User: An acyl carrier protein from Eisenbergiella offers a patch where greasy side chains mingle with charged ones and exposed loop backbone. How can a nanobody cover the grease while satisfying the polar groups it buries?

Target: METVQEKVIHLIQKIGVEEEVKPEASLMDDLGLESLQIYTMLSDLEILFSIRIPEKVLMRVDTVQDMVNEIQKILGVS

Starting nanobody: EVQLVESGGGLVQPGGSLRLSCTASGMISSKNVMGWYRQAPGNQRELAATITSGGDLNYADSVKGRFTISRDKNTVYLQMNSLKPEDTAVYYCHLLLVDANNKVSVYWGQGTQVTVSS

Predicted starting complex, target first:
């Protein structure tokens, strides 16, 4: 059983990033992801968590942890 | 342990309506996603509609405007209107939980058949 963070990290690692994917890593600057890869990542995350992730969320996302935090917000509080 | 109890489904003519329900029995975490996936013969299981504990909705494009998902605590409802033969599938209740330690668990119902045929 994996955490939300672990699931996000493993998904990003499967994109083909050679470096260890750490929560503090910048998607573009540290991990070298390009725009197309980032949009593909969003689509894959929507499938993984059964949610809709608005594209505007990317305006608030620099690091892996930022993406985790946005997913947690969408998963909500009951 | 969590159990999903589904009800609804059946045979309906094109243009008809059905309402599915699913209740999560047991204690579930406050952070969750509930909804319905469907699987037609020969196809992969696909998302039809989900709703988060915070009320955020996600519909497949093929059902927008015809299906409405709603929830009351641990029970989710899928109102299916203007049904088409293409909606024929087994509909599975889906629950994704995030616990206090941020661990993710996924649960599926047994499935209920929806058949849209004249």
């Amino acid at each position: 059983m994996e955490t939300v963070q672990e699931k996000v990290i493993h998904l990003i690692q499967k994109i083909g990033v050679e470096e260890e994917v750490k929560p503090e890593a910048s998607l573009m600057d540290d991990l070298g992801l390009e725009s197309l890869q980032i949009y593909t990542m969003l689509s894959d995350l929507e499938i993984l968590f059964s949610i809709r992730i608005p594209e505007k969320v990317l305006m608030r996302v620099d690091t892996v942890q930022d993406m985790v935090n946005e997913i947690q917000k969408i998963l909500g509080v009951s | 342990e969590v159990q999903l109890v589904e009800s609804g489904g059946g045979l309906v003519q094109p243009g008809g309506s059905l309402r599915l329900s699913c209740t999560a029995s047991g204690m579930i975490s406050s952070k969750n996603v509930m909804g319905w996936y469907r699987q037609a013969p020969g196809n992969q299981r696909e998302l039809a509609a989900t709703i988060t504990s915070g009320g955020d909705l996600n519909y497949a494009d093929s059902v927008k405007g015809r299906f409405t998902i709603s929830r009351d605590k641990n029970t989710v409802y899928l109102q299916m209107n203007s049904l088409k033969p293409e909606d024929t599938a087994v509909y599975y209740c889906h629950l994704l939980l995030v616990d206090a330690n941020n661990k993710v668990s996924v649960y599926w119902g047994q499935g209920t058949q929806v058949t849209v045929s004249s």

Model: It needs a close fit and well-placed hydrogen bonds. Every structure and effect here is predicted, and none is measured. Numbering runs sequentially along each chain, without an antibody scheme. Changes are always to the binder, and each step is compared with the parent sequence, the best design so far.

User: Would Thr52 to Asn with Leu96 to Phe disrupt binding?

Model: Yes, severely, by prediction. Thr52 in CDR2 grazes target Ile51, Ile74 and Leu75, while Leu96 in CDR3 rests on target Phe49. The variant has no reliable docked position, so neither change can be singled out.

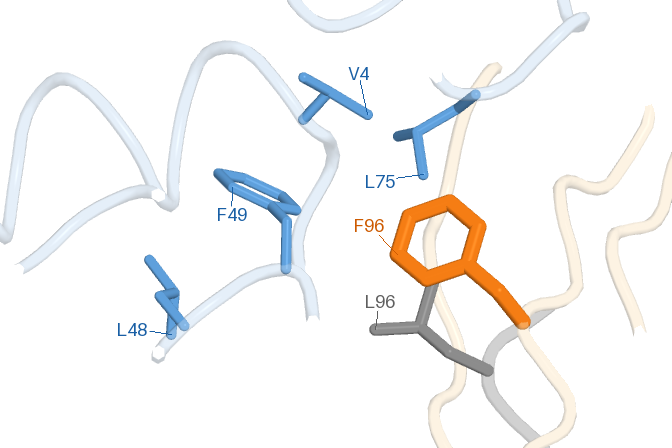
Leu96 to Phe, old side chain gray and new orange, with target Val4, Leu48, Phe49 and Leu75 in blue. Here and below, any dashes link polar atoms that lie close in one sampled model; the discussion ignores those that don't recur across predictions.

User: Do Gly54 to Tyr and Val104 to Tyr leave binding intact?

Model: No, predicted binding is badly impaired. Gly54 in CDR2 skims target Gly76 and Val77. Val104 in CDR3 pairs its backbone with target Glu2 and lies against Val4 and Lys7. No convincing complex forms, perhaps because one or both rings lack room.

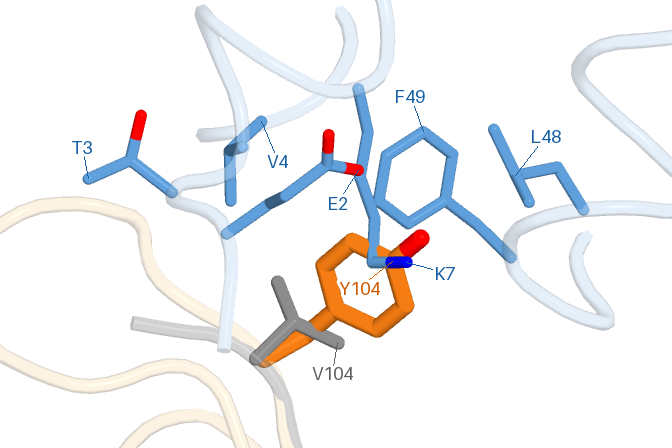
Val104 to Tyr, overlaid on the parent's pose, near target Glu2, Val4 and Lys7.

User: With Ser30 to Ala and Val98 to Asp, is binding tighter or looser?

Model: Far looser in the model, with no dependable pose. Ser30 in CDR1 hardly reaches target Val77, whereas Val98 in CDR3 covers target Val4. Burying a charge there could be costly, though the pair leaves the cause open.

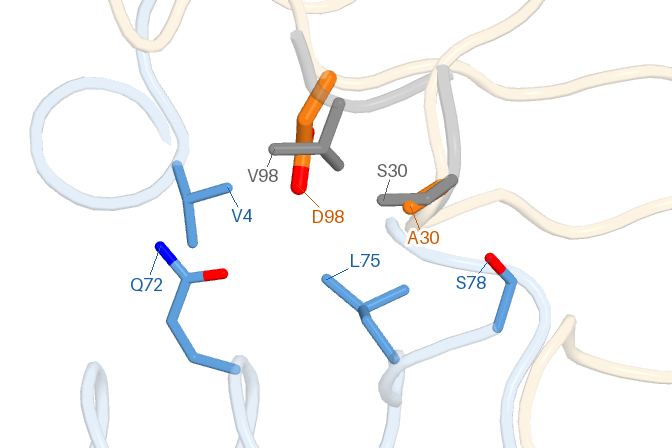
Val98 to Asp and Ser30 to Ala, overlaid on the parent's pose, near target Val4, Gln72 and Leu75.

User: Would Asp56 to Met with Asn58 to Asp disrupt it?

Model: Yes, a large loss is predicted, and docking becomes uncertain. In CDR2, Asp56 only brushes target Ile74, but Asn58 hydrogen-bonds to the backbone of target Ile51 and contacts Ile51 and Arg52, so it seems to have more to lose.

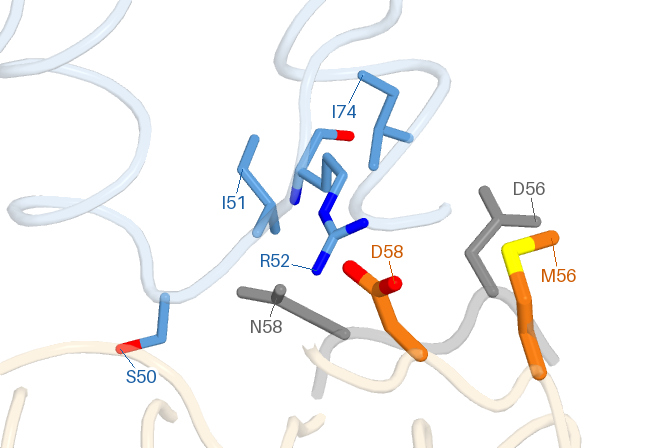
Asn58 to Asp and Asp56 to Met beside target Ile51, Arg52 and Ile74.

User: Does binding survive Gly54 to Pro and Leu96 to Gly?

Model: No, it is computed to be far weaker, with no settled pose. Glycine removes the side chain covering target Phe49, and proline restricts the CDR2 backbone. Either might be responsible.

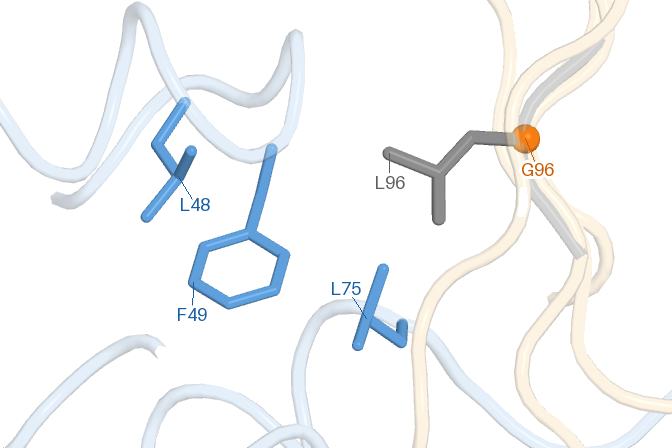
Leu96 to Gly, overlaid on the parent's pose, near target Leu48, Phe49 and Leu75.

User: Tighter or looser with Ser30 to His and Val104 to Pro?

Model: Much looser, as modelled, and no clear complex emerges. Proline lacks a backbone NH, which could break the pairing with target Glu2. The histidine's share is unknown.

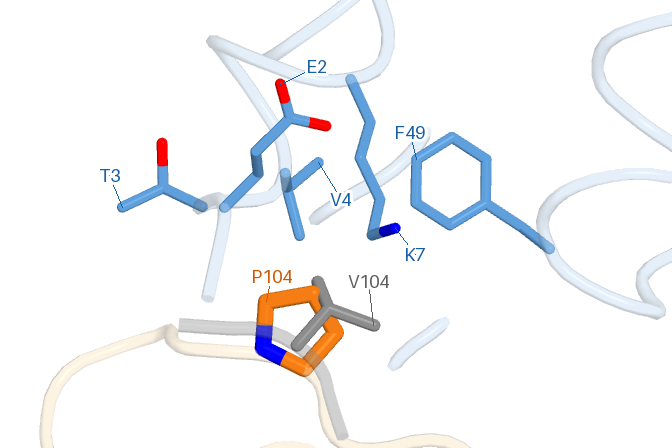
Val104 to Pro beside target Glu2, Val4 and Lys7.

User: Would Thr50 to Ile with Gly54 to Leu hurt binding?

Model: Yes, the prediction is much worse, without a trustworthy pose. The binder's Thr50 in CDR2 hydrogen-bonds to the backbone of target Ser50, which isoleucine's side chain cannot do. Leucine may also crowd the loop.

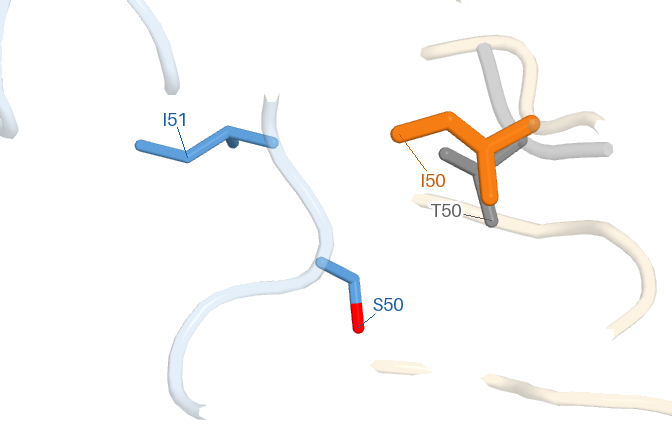
Thr50 to Ile beside target Ser50 and Ile51.

User: Does Lys103 to Tyr leave binding intact?

Model: Yes, predicted binding is essentially untouched. This CDR3 lysine lies along target Met1 and Thr3. Tyrosine keeps both and adds Glu2, suggesting a tolerant position. With no clear gain, the parent sequence stays.

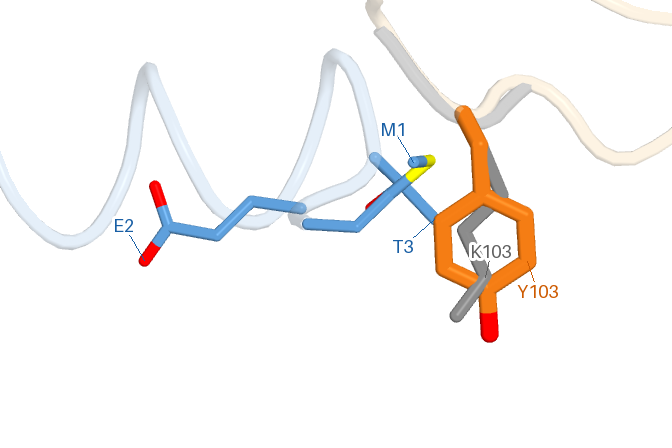
Lys103 to Tyr beside target Met1, Glu2 and Thr3.

User: Does Val104 to His alone tighten or loosen it?

Model: It loosens modelled binding greatly, leaving no credible pose. Together with the tyrosine and proline variants, this suggests that the spot against target Val4 and Lys7 suits a compact nonpolar residue with a free backbone NH.

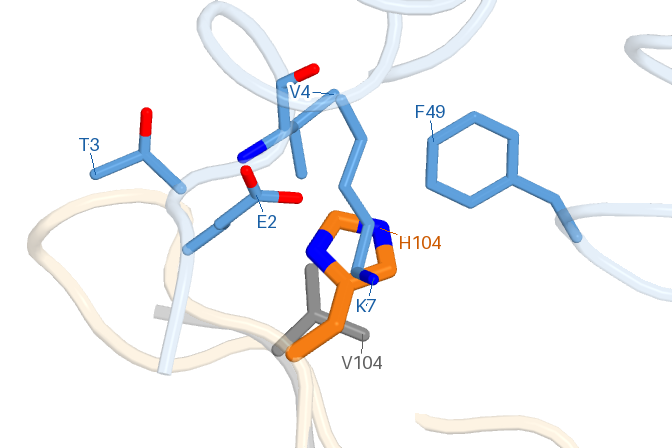
Val104 to His, overlaid on the parent's pose, near target Glu2, Val4 and Lys7.

User: Would Ser53 to Met with Val98 to Thr disrupt binding?

Model: Yes, it is predicted to weaken, though the complex holds. Ser53 in CDR2 hydrogen-bonds to the backbone of target Leu75; methionine finds no lasting contact. Thr98 only grazes target Val4 and Leu75. Binder Asn32 gains a backbone bond to Leu75 and Val33 reaches target Ile51, but binder Lys31 and Asn102 both lose their bonds to target Gln72.

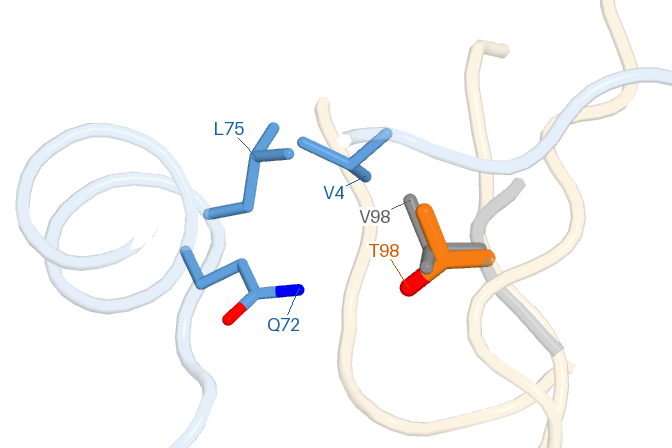
Val98 to Thr near target Val4, Gln72 and Leu75.

User: Is binding preserved with Thr52 to Asn alone?

Model: No, computed binding falls sharply and the pose becomes unreliable. This change could account for the first step's loss. Threonine's light contacts don't explain it; perhaps its branched shape supports CDR2.

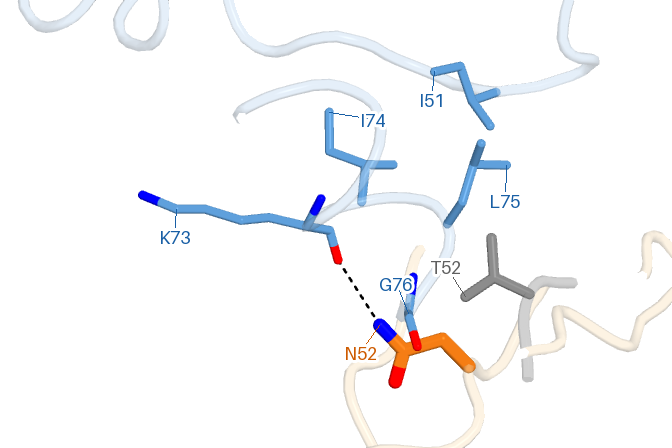
Thr52 to Asn near target Ile51, Ile74 and Leu75.

User: Tighter or looser with Asn32 to Gly and Val33 to Pro?

Model: Far looser, by prediction. In CDR1, position 32 still skims target Leu75, and Pro33 keeps target Ser50 while adding Leu75. Binder Tyr37 gains a bond to target Ile47's backbone, and binder Thr50 settles against Ser50. However, binder Lys31 loses target Gln72, Leu75 and Gly76, suggesting that the loop shifts.

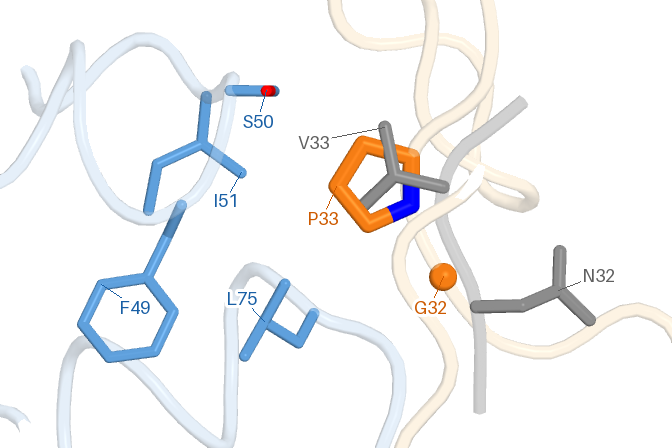
Val33 to Pro and Asn32 to Gly near target Phe49, Ser50 and Leu75.

User: Would Thr52 to Asn with Leu96 to Ile disrupt binding?

Model: Yes, heavily, and the model finds no firm pose. Since Asn52 does that alone, this says little about how isoleucine suits target Phe49.

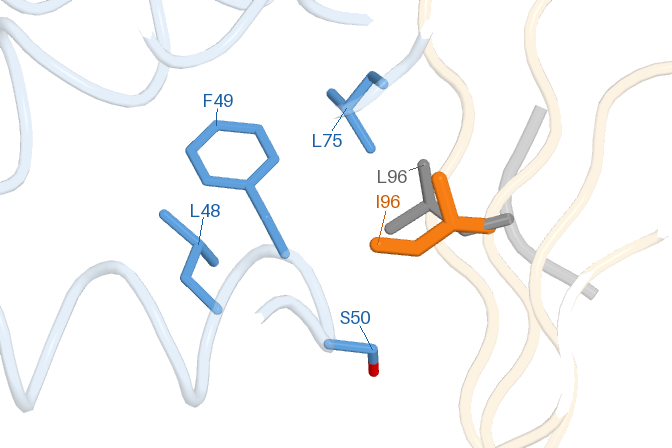
Leu96 to Ile near target Leu48, Phe49 and Leu75.

User: Does Asn58 to Asp alone leave binding intact?

Model: No, predicted binding drops steeply, with no assured pose, despite target Arg52's positive charge nearby. Aspartate lacks asparagine's amide NH2, so it probably cannot keep the bond to target Ile51's backbone. This could also explain the earlier loss with Met56.

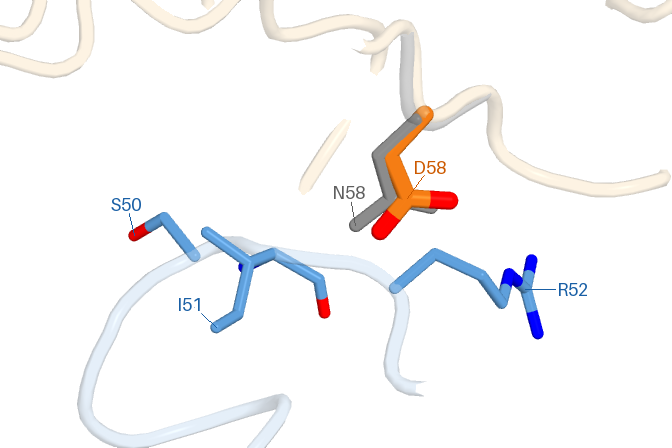
Asn58 to Asp, overlaid on the parent's pose, near target Ser50, Ile51 and Arg52.

User: Does Asn32 to Ser bind more tightly or more loosely?

Model: More tightly, by prediction, and it becomes the parent sequence. Serine, like asparagine, scarcely touches target Leu75. But binder Thr52 now hydrogen-bonds to target Ile74's backbone and nestles against Ile74 and Leu75. The smaller residue may let the neighboring loop settle closer.

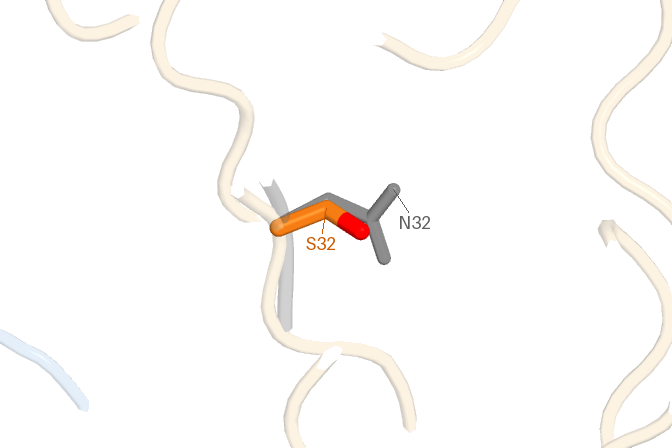
Asn32 to Ser, with no target residue close enough to be drawn.

User: Would Asn102 to Leu with Lys103 to Tyr disrupt binding?

Model: No, they enhance predicted binding, and both are carried forward. Leu102 in CDR3 keeps the backbone bond to target Val4 and trades a bond to Gln72 for nonpolar contact with Val77. Tyr103 spans target Met1, Glu2 and Thr3. Binder Val98 also reaches Val77, binder Lys31 swaps Gln72 for target Gly76's backbone, and binder Thr52 loses its hold on Ile74. Tyrosine alone made little difference earlier, which points toward leucine, but leucine is never tested separately.

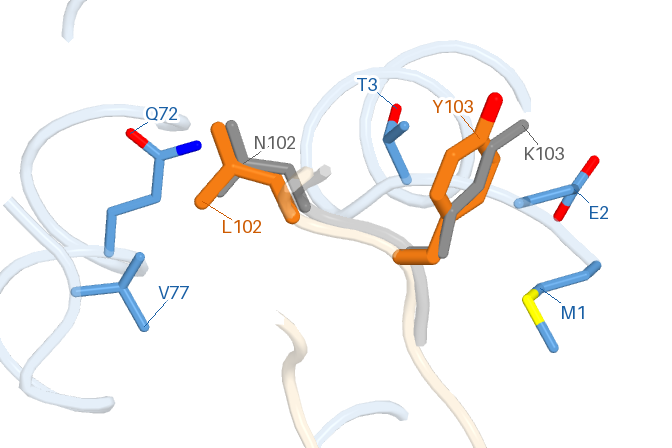
Asn102 to Leu and Lys103 to Tyr near target Met1, Glu2, Thr3, Gln72 and Val77.

User: Which design is best overall?

Model: The one combining Ser32, Leu102 and Tyr103, predicted to bind far better than the start, with a confidently modelled interface.

Final nanobody: EVQLVESGGGLVQPGGSLRLSCTASGMISSKSVMGWYRQAPGNQRELAATITSGGDLNYADSVKGRFTISRDKNTVYLQMNSLKPEDTAVYYCHLLLVDANLYVSVYWGQGTQVTVSS

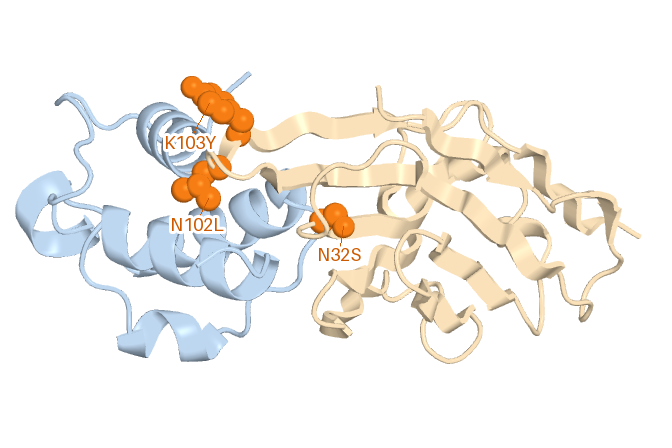
The whole final complex, target pale blue and binder pale orange, with changed side chains as orange spheres.

User: What does this target want from a binder?

Model: The predictions favor polar partners for its Ser50 loop: binder Tyr37 and His94 bond to Ser50, Thr50 to its backbone, and the neutral amide of Asn58 to target Ile51's backbone. Binder Val33 and Leu47 pack around Ser50.

They also favor backbone pairing from binder positions 102 and 104 to target Val4 and Glu2, with aliphatic side chains nearby: Val104 on target Val4 and Lys7, Leu96 on Phe49, and Val98 and Leu102 on Val77. Binder Lys31 holds target Gly76, position 32 does better with serine than asparagine, and 103 accepts lysine or tyrosine.

In the binder, avoid Asn52, Asp58 and His104, each predicted to be very damaging alone. Replacing Gly54, making position 98 polar, or putting proline at 33 or 104 also looks risky, though that evidence comes only from paired changes.